# Nanobody variants against Campylobacter ParA

A phenylalanine in a loop lined with polar residues marked this site on the Campylobacter ParA protein, alongside a helical surface bearing a tyrosine and several acidic side chains. All structures and outcomes described here were computed by a model, and no binding was measured.

Target sequence: MIVSVVNEKGGSGKSTLAVNLAFAFAEKQKTLLLDTDPQRSTNVFSNIRAENKLPTMFSNVCKFGSSLKEELNEMKKIFQTIVIDTSGRDTKDTRLAMLSSDVIVIPVVPSQFDVDVLEHMLNVFDEVKTLNSKLLGFILPNRVSPNPFLSKDVENLNVYINELIKEKKIENIHLLNHCIHERQTYRKSIIEGKSLDEFCDKKDKALKEFEAFFSEINCVIKETK

Starting nanobody: EVQLVESGGGVVQPGGSLRLSCAASGFTFAVATLYWYRQAAGIERELIAAIGIRGGTHYVDSVKGRFTISRDNSENTMYLQMNSLRAEDTGLYYCARNLRPVGPEDADLSYIGSWGQGTLVTVSS

Here is the predicted structure of the unmutated complex.
Amino acid sequence: MIVSVVNEKGGSGKSTLAVNLAFAFAEKQKTLLLDTDPQRSTNVFSNIRAENKLPTMFSNVCKFGSSLKEELNEMKKIFQTIVIDTSGRDTKDTRLAMLSSDVIVIPVVPSQFDVDVLEHMLNVFDEVKTLNSKLLGFILPNRVSPNPFLSKDVENLNVYINELIKEKKIENIHLLNHCIHERQTYRKSIIEGKSLDEFCDKKDKALKEFEAFFSEINCVIKETK
Amino acid sequence: EVQLVESGGGVVQPGGSLRLSCAASGFTFAVATLYWYRQAAGIERELIAAIGIRGGTHYVDSVKGRFTISRDNSENTMYLQMNSLRAEDTGLYYCARNLRPVGPEDADLSYIGSWGQGTLVTVSS
């Protein structure tokens, strides 16, 4: 299964999400984290983890350039799951990731999203579906304020996304019910080269909400097969 | 590309009426929060009216009961019906859309991504 984390808006939390997805899949599956942006920090994360002498849980490679599809076909023979952290700055890279994937996850920051960027990404998704008809998309509210007085931004995102999907008649795209909050836990675990399980107590809010999000996407994936 | 084109401005006497139009393209009109702004000489642009995705409206106090904002999603057009015009309504009228899908009462100039060129309304005394 190929899962891509995609957003052309900077600061959406793609790399942190991709690392945590790779850990979550690696619990039960042979997993590769593929970084398609050579300036990305996922190699920095893997180096920190190795320097701290923590066990390898998933493979991490950086690949960019023209042969991605053929390379993915060979990697699929080795890995049960490939998580792709996309560059997000080039529509060609976004389109290639969607064409190559079974699942995409679009992290959106409710306080900072741009309607032009999001509509563009949904247009690309709908276009790609004509060539990859089984593509499944998830929109994840990410870096959500933990302050309950700021919930209006999530409500506004939900209204916008639901009405846009309805207006465009886009199939196989889901706005997730669960969200990921802005929490220092996510930054601190990445800085230490740790998974959320390795960093957090079992009752930690960050761990629980990530597990709820991961369970939701897996439930939808299983039911749409 | 996003385009907003205002029309319907002109010269009118106090107490008269005008209907402004804003023709839009380059985005999904039906899901946009849309605004009319007014700029009088030497003053910053001010919010006049807003209309949300579901047709909810908001007006500033100075135009309530006199102006009516509406939208026709099938024509990708927003309207401002202006009745009982006063000299203080003179100005350049702009349509705009929000980069964030906020409610009509939550307008913020810092989040306006697109402006038209404006249409001039003159209320002669």

Numbering runs sequentially along each chain and follows no antibody scheme. Every edit was made in the binder, and each candidate was built on and compared with the running best, initially the starting nanobody.

## Candidate 1: L99V and R100M

In CDR3, L99 formed a backbone-to-backbone hydrogen bond with target V115. R100 lay against target S111, hydrogen-bonded to its backbone and made a salt bridge with target D153.

The candidate underperformed in silico and was dropped. It could not be placed confidently on the target. Losing arginine's polar contacts was a plausible cause, although the edits were not separated.

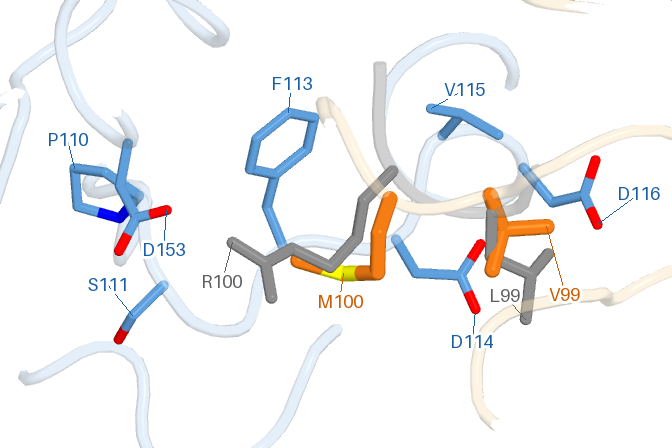
R100M and L99V laid onto the earlier design's pose, with old side chains gray, new ones orange and target residues, including S111, V115 and D153, blue. Here and below, any dashes link polar atoms that lie close in one sampled model; the text counts only contacts that most of the models share.

## Candidate 2: T28F, I53V and R100V

T28 in CDR1 hydrogen-bonded to target E119 through both backbone and side chain, and rested against target L164 and E167. I53 in CDR2 touched target E163, while R100 engaged target S111 and D153.

Predicted affinity fell, so the start remained the running best. No reliable pose emerged. Both the threonine hydroxyl and the arginine charge had been removed, and either loss could have mattered.

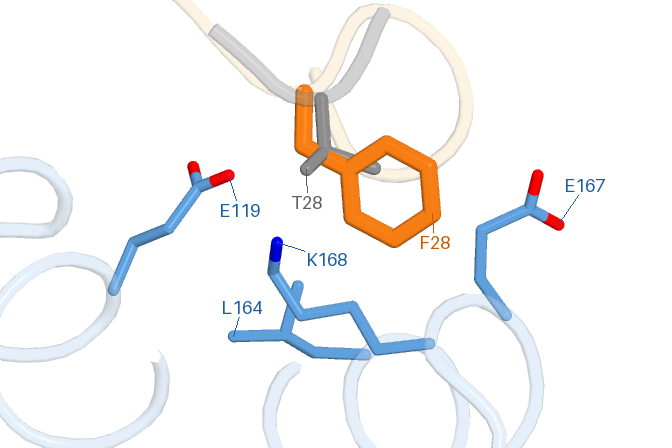
T28F laid onto the earlier design's pose, beside target E119, L164, E167 and K168.

## Candidate 3: Y111N

The binder's Y111, in CDR3, had no consistent contact with the target.

This candidate was predicted to bind more tightly, and Y111N was carried forward. The asparagine made no steady contact either, but binder P101 gained packing against target L157 and lost it against F113. An indirect effect on loop shape was possible, though the contacts did not explain the gain.

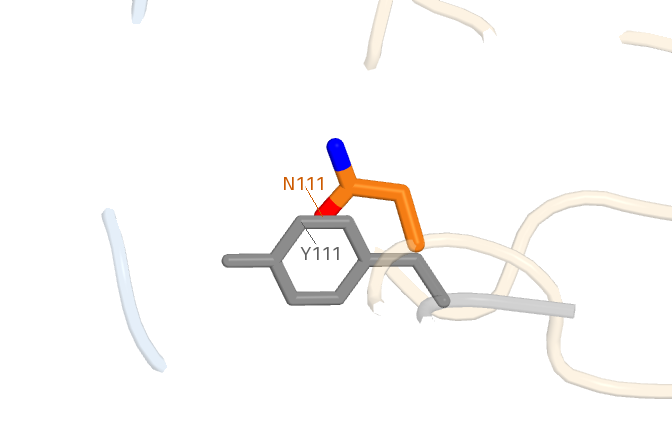
Y111N, with no target residue near enough to be drawn.

## Candidate 4: L99H and P101S

In the running best, L99 touched target D114 and kept its backbone bond to V115. P101 nestled against target V115, N156, L157 and Y160.

Predicted affinity was essentially unchanged, and neither edit was kept. H99 reproduced leucine's contacts. S101 touched target F113, N156 and Y160 and hydrogen-bonded with N156, so new polar contacts may have offset the packing lost at V115 and L157.

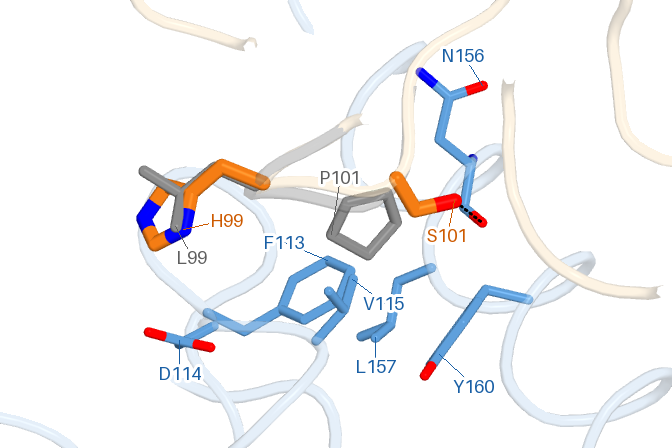
P101S and L99H among target F113, D114, V115, N156, L157 and Y160.

## Candidate 5: R100H

R100 lay against target Q112 in the model of the running best.

The histidine variant was predicted to bind more weakly and was set aside. H100 touched target F113 instead, and binder P101 traded target L157 for F113. The shorter, mostly neutral ring probably could not match arginine's reach along the target loop.

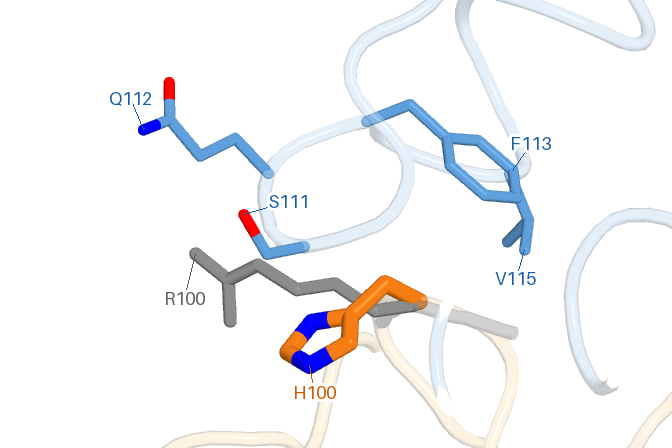
R100H beside target S111, Q112, F113 and V115.

## Candidate 6: R97N

R97, at the start of CDR3, formed a salt bridge with target D116.

Predicted affinity fell sharply, and the running best stood. The model found no convincing placement for the variant. Because this edit came alone, it suggested that pairing with D116 anchored the interface, a role unsuited to a short, neutral amide.

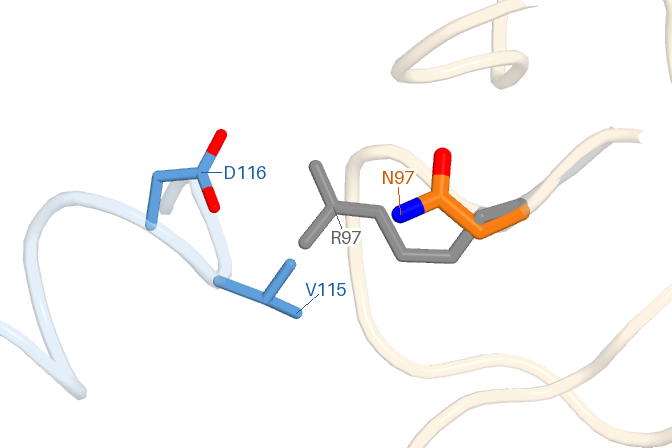
R97N laid onto the earlier design's pose, near target V115 and D116.

## Candidate 7: I53L and L99K

I53 sat against target Y160 and E163. L99 touched target D114 and bonded to the V115 backbone.

The pair outperformed the running best in silico, and both edits were retained. L53 now touched target V159, K99 preserved leucine's contacts, and binder P101 regained target F113. Lysine may have suited the acidic surroundings of D114, although no salt bridge appeared, or leucine may have fitted the helix better. Neither edit could be credited alone.

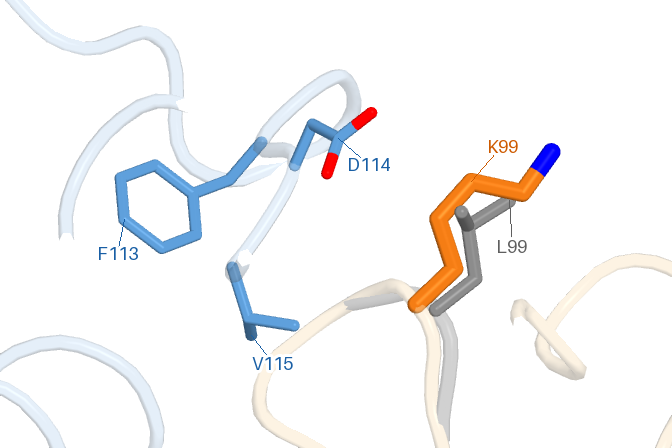
L99K beside target F113, D114 and V115.

## Candidate 8: R100T

At this stage, R100 donated a hydrogen bond to the backbone of target S111.

With threonine, predicted affinity fell, so arginine stayed. T100 rested on target F113 and lacked the hydrogen bond. As with histidine, contact with that ring appeared to be a poor substitute for a long polar side chain.

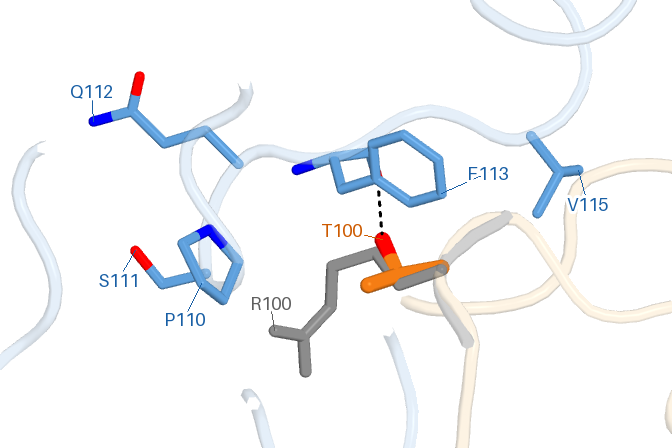
R100T with target P110, S111, Q112, F113 and V115.

## Candidate 9: T28Y, K99H and G103T

T28 bonded to target E119 and touched L164 and E167. K99 contacted target D114 and V115, while G103 in CDR3 only grazed target N156.

The candidate was predicted to bind far more weakly and was discarded. Its pose was uncertain. H99 had been tolerated in candidate 4, which cast more suspicion on the bulky tyrosine or the loss of glycine's flexibility, without isolating either.

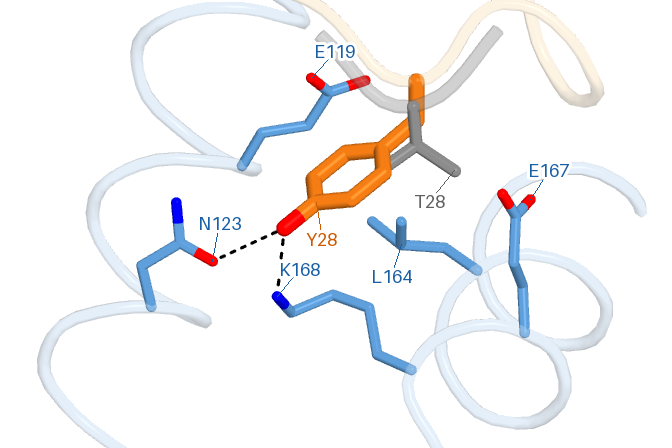
T28Y among target E119, N123, L164, E167 and K168.

## Candidate 10: G103S

G103 lay at the edge of the interface, in marginal contact with target N156.

The variant performed about equally in silico, and glycine was retained. S103 likewise only brushed N156, suggesting room for a small side chain but little for it to gain.

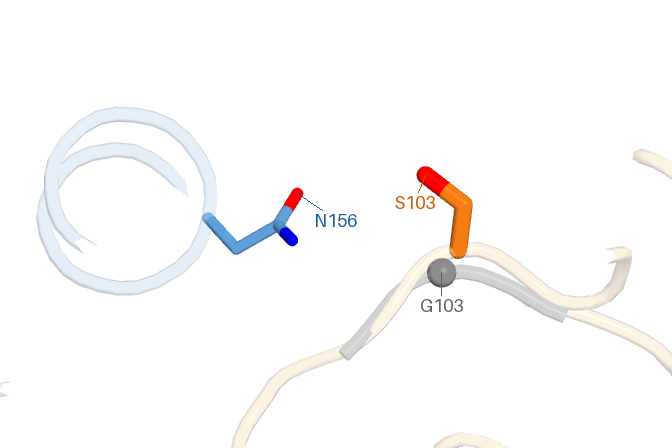
G103S near target N156.

## Candidate 11: A30S, R97K and P101A

A30 in CDR1 touched target E167, and R97 paired with target D116. P101 packed against target F113, V115, N156, L157 and Y160.

Predicted affinity rose, making this candidate the running best. S30 scarcely reached E167, and K97 preserved the salt bridge. A101 kept contact with F113, N156 and Y160 and added a hydrogen bond from its backbone to N156. Nearby, binder R100 gained bonds to the backbone of target Q112 and F113, while K99 lost contact with target D114.

Replacing proline frees a backbone NH and may have let CDR3 settle differently. However, S101 had made a similar bond in candidate 4 without a net gain, so the credit belonged to the edits as a group.

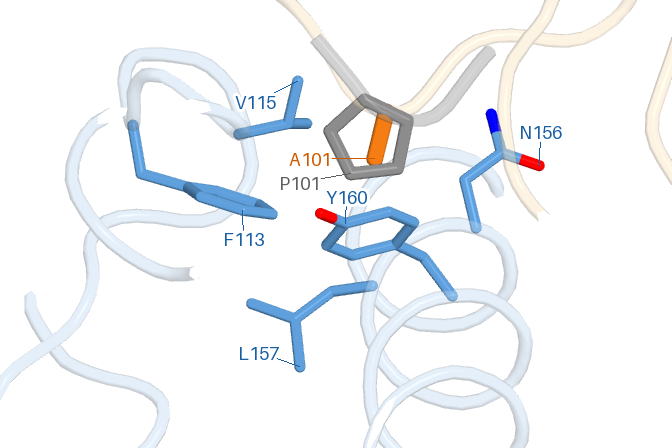
P101A among target F113, V115, N156, L157 and Y160.

## Candidate 12: R100M and V102Q

R100 touched target Q112 and bonded to the backbone of Q112 and F113, while lying near the like charge of target K9. V102 in CDR3 only skimmed target N156.

This candidate underperformed by a wide margin in silico and was not kept. M100 lay against target S111 and Q112 without hydrogen bonds, Q102 remained marginal, and binder K99 regained target D114. Losing arginine's bonds probably outweighed any relief of repulsion, although V102Q may have contributed.

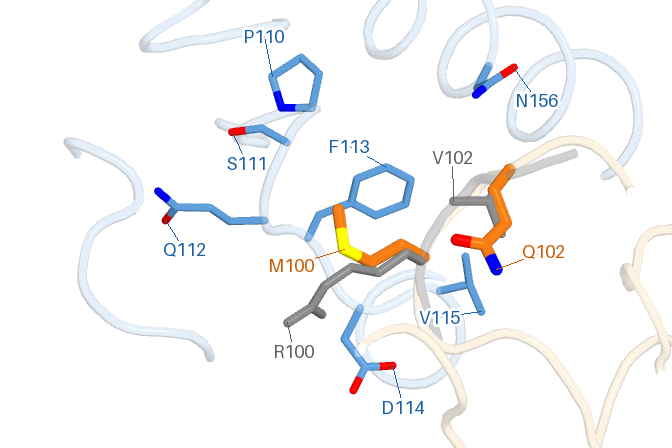
R100M and V102Q with target residues including S111, Q112, F113 and N156.

## Candidate 13: N98I

N98 in CDR3 made only glancing contact with target V115 and D116.

Predicted affinity fell steeply, and asparagine stayed. I98 just reached V115, and binder R100 exchanged its bond to the target Q112 backbone for one to S111. These small shifts did not explain so large a loss; asparagine may have supported the shape of CDR3.

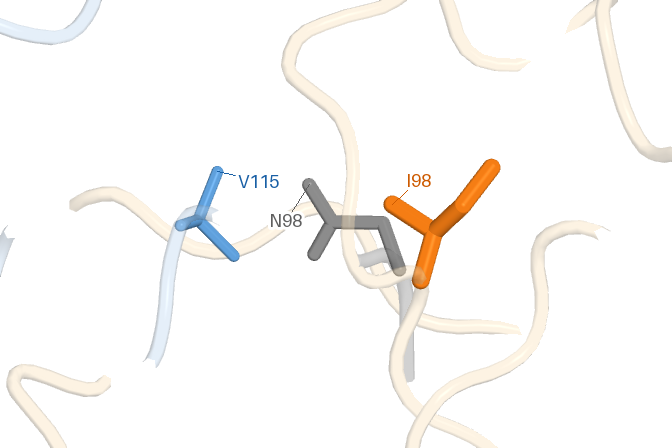
N98I beside target V115.

## Candidate 14: T28N and D108P

T28 still bonded to target E119 and rested against L164 and E167. D108 in CDR3 had no persistent target contact.

The variant was predicted to bind much more weakly, leaving the running best unchanged. No dependable pose was obtained. Asparagine may have missed threonine's hydrogen-bond geometry, or proline may have distorted CDR3.

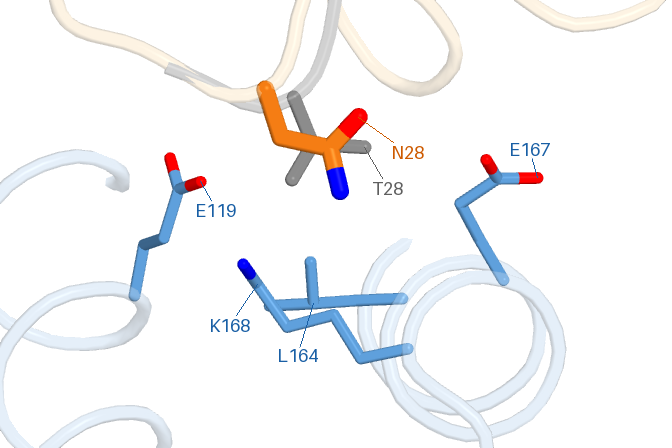
T28N with target E119, L164, E167 and K168.

## The overall best and what the target favors

Candidate 11 was the overall best and far outperformed the start in silico. It carried A30S, I53L, R97K, L99K, P101A and Y111N.

Final sequence: EVQLVESGGGVVQPGGSLRLSCAASGFTFSVATLYWYRQAAGIERELIAAIGLRGGTHYVDSVKGRFTISRDNSENTMYLQMNSLRAEDTGLYYCAKNKRAVGPEDADLSNIGSWGQGTLVTVSS

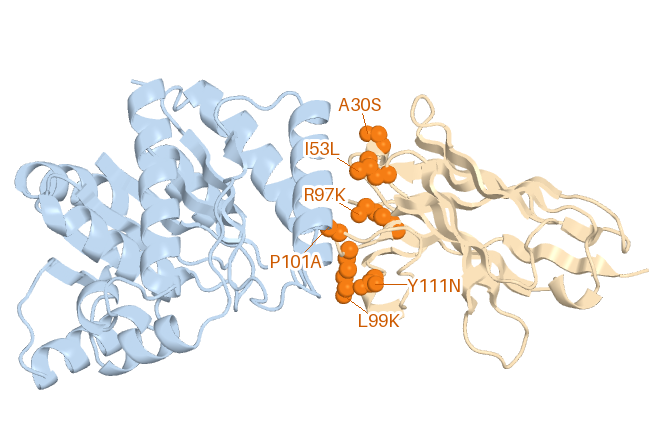
The whole final complex, with the target pale blue, the binder pale orange and side chains that differ from the start as orange spheres.

Along the target's 111–116 stretch, the predictions favored a positive side chain at binder position 97 to pair with D116, and arginine at 100 to hydrogen-bond with the loop backbone. Binder position 99 held target V115 through its backbone, and could do so as leucine, histidine or lysine.

On the helical surface, they favored threonine at binder position 28 facing target E119, although its replacements were only tried alongside other edits. Nonpolar binder residues covered the rest: V31 against target Y160, E163 and L164, L53 against V159, and the small A101 against F113, N156 and Y160. Asparagine was preferred at binder positions 98 and 111 despite little or no direct contact.

The predictions argued against removing the charge at binder position 97, trading the arginine at 100 for packing alone, placing isoleucine at 98 and, less certainly, putting an aromatic ring or asparagine at 28.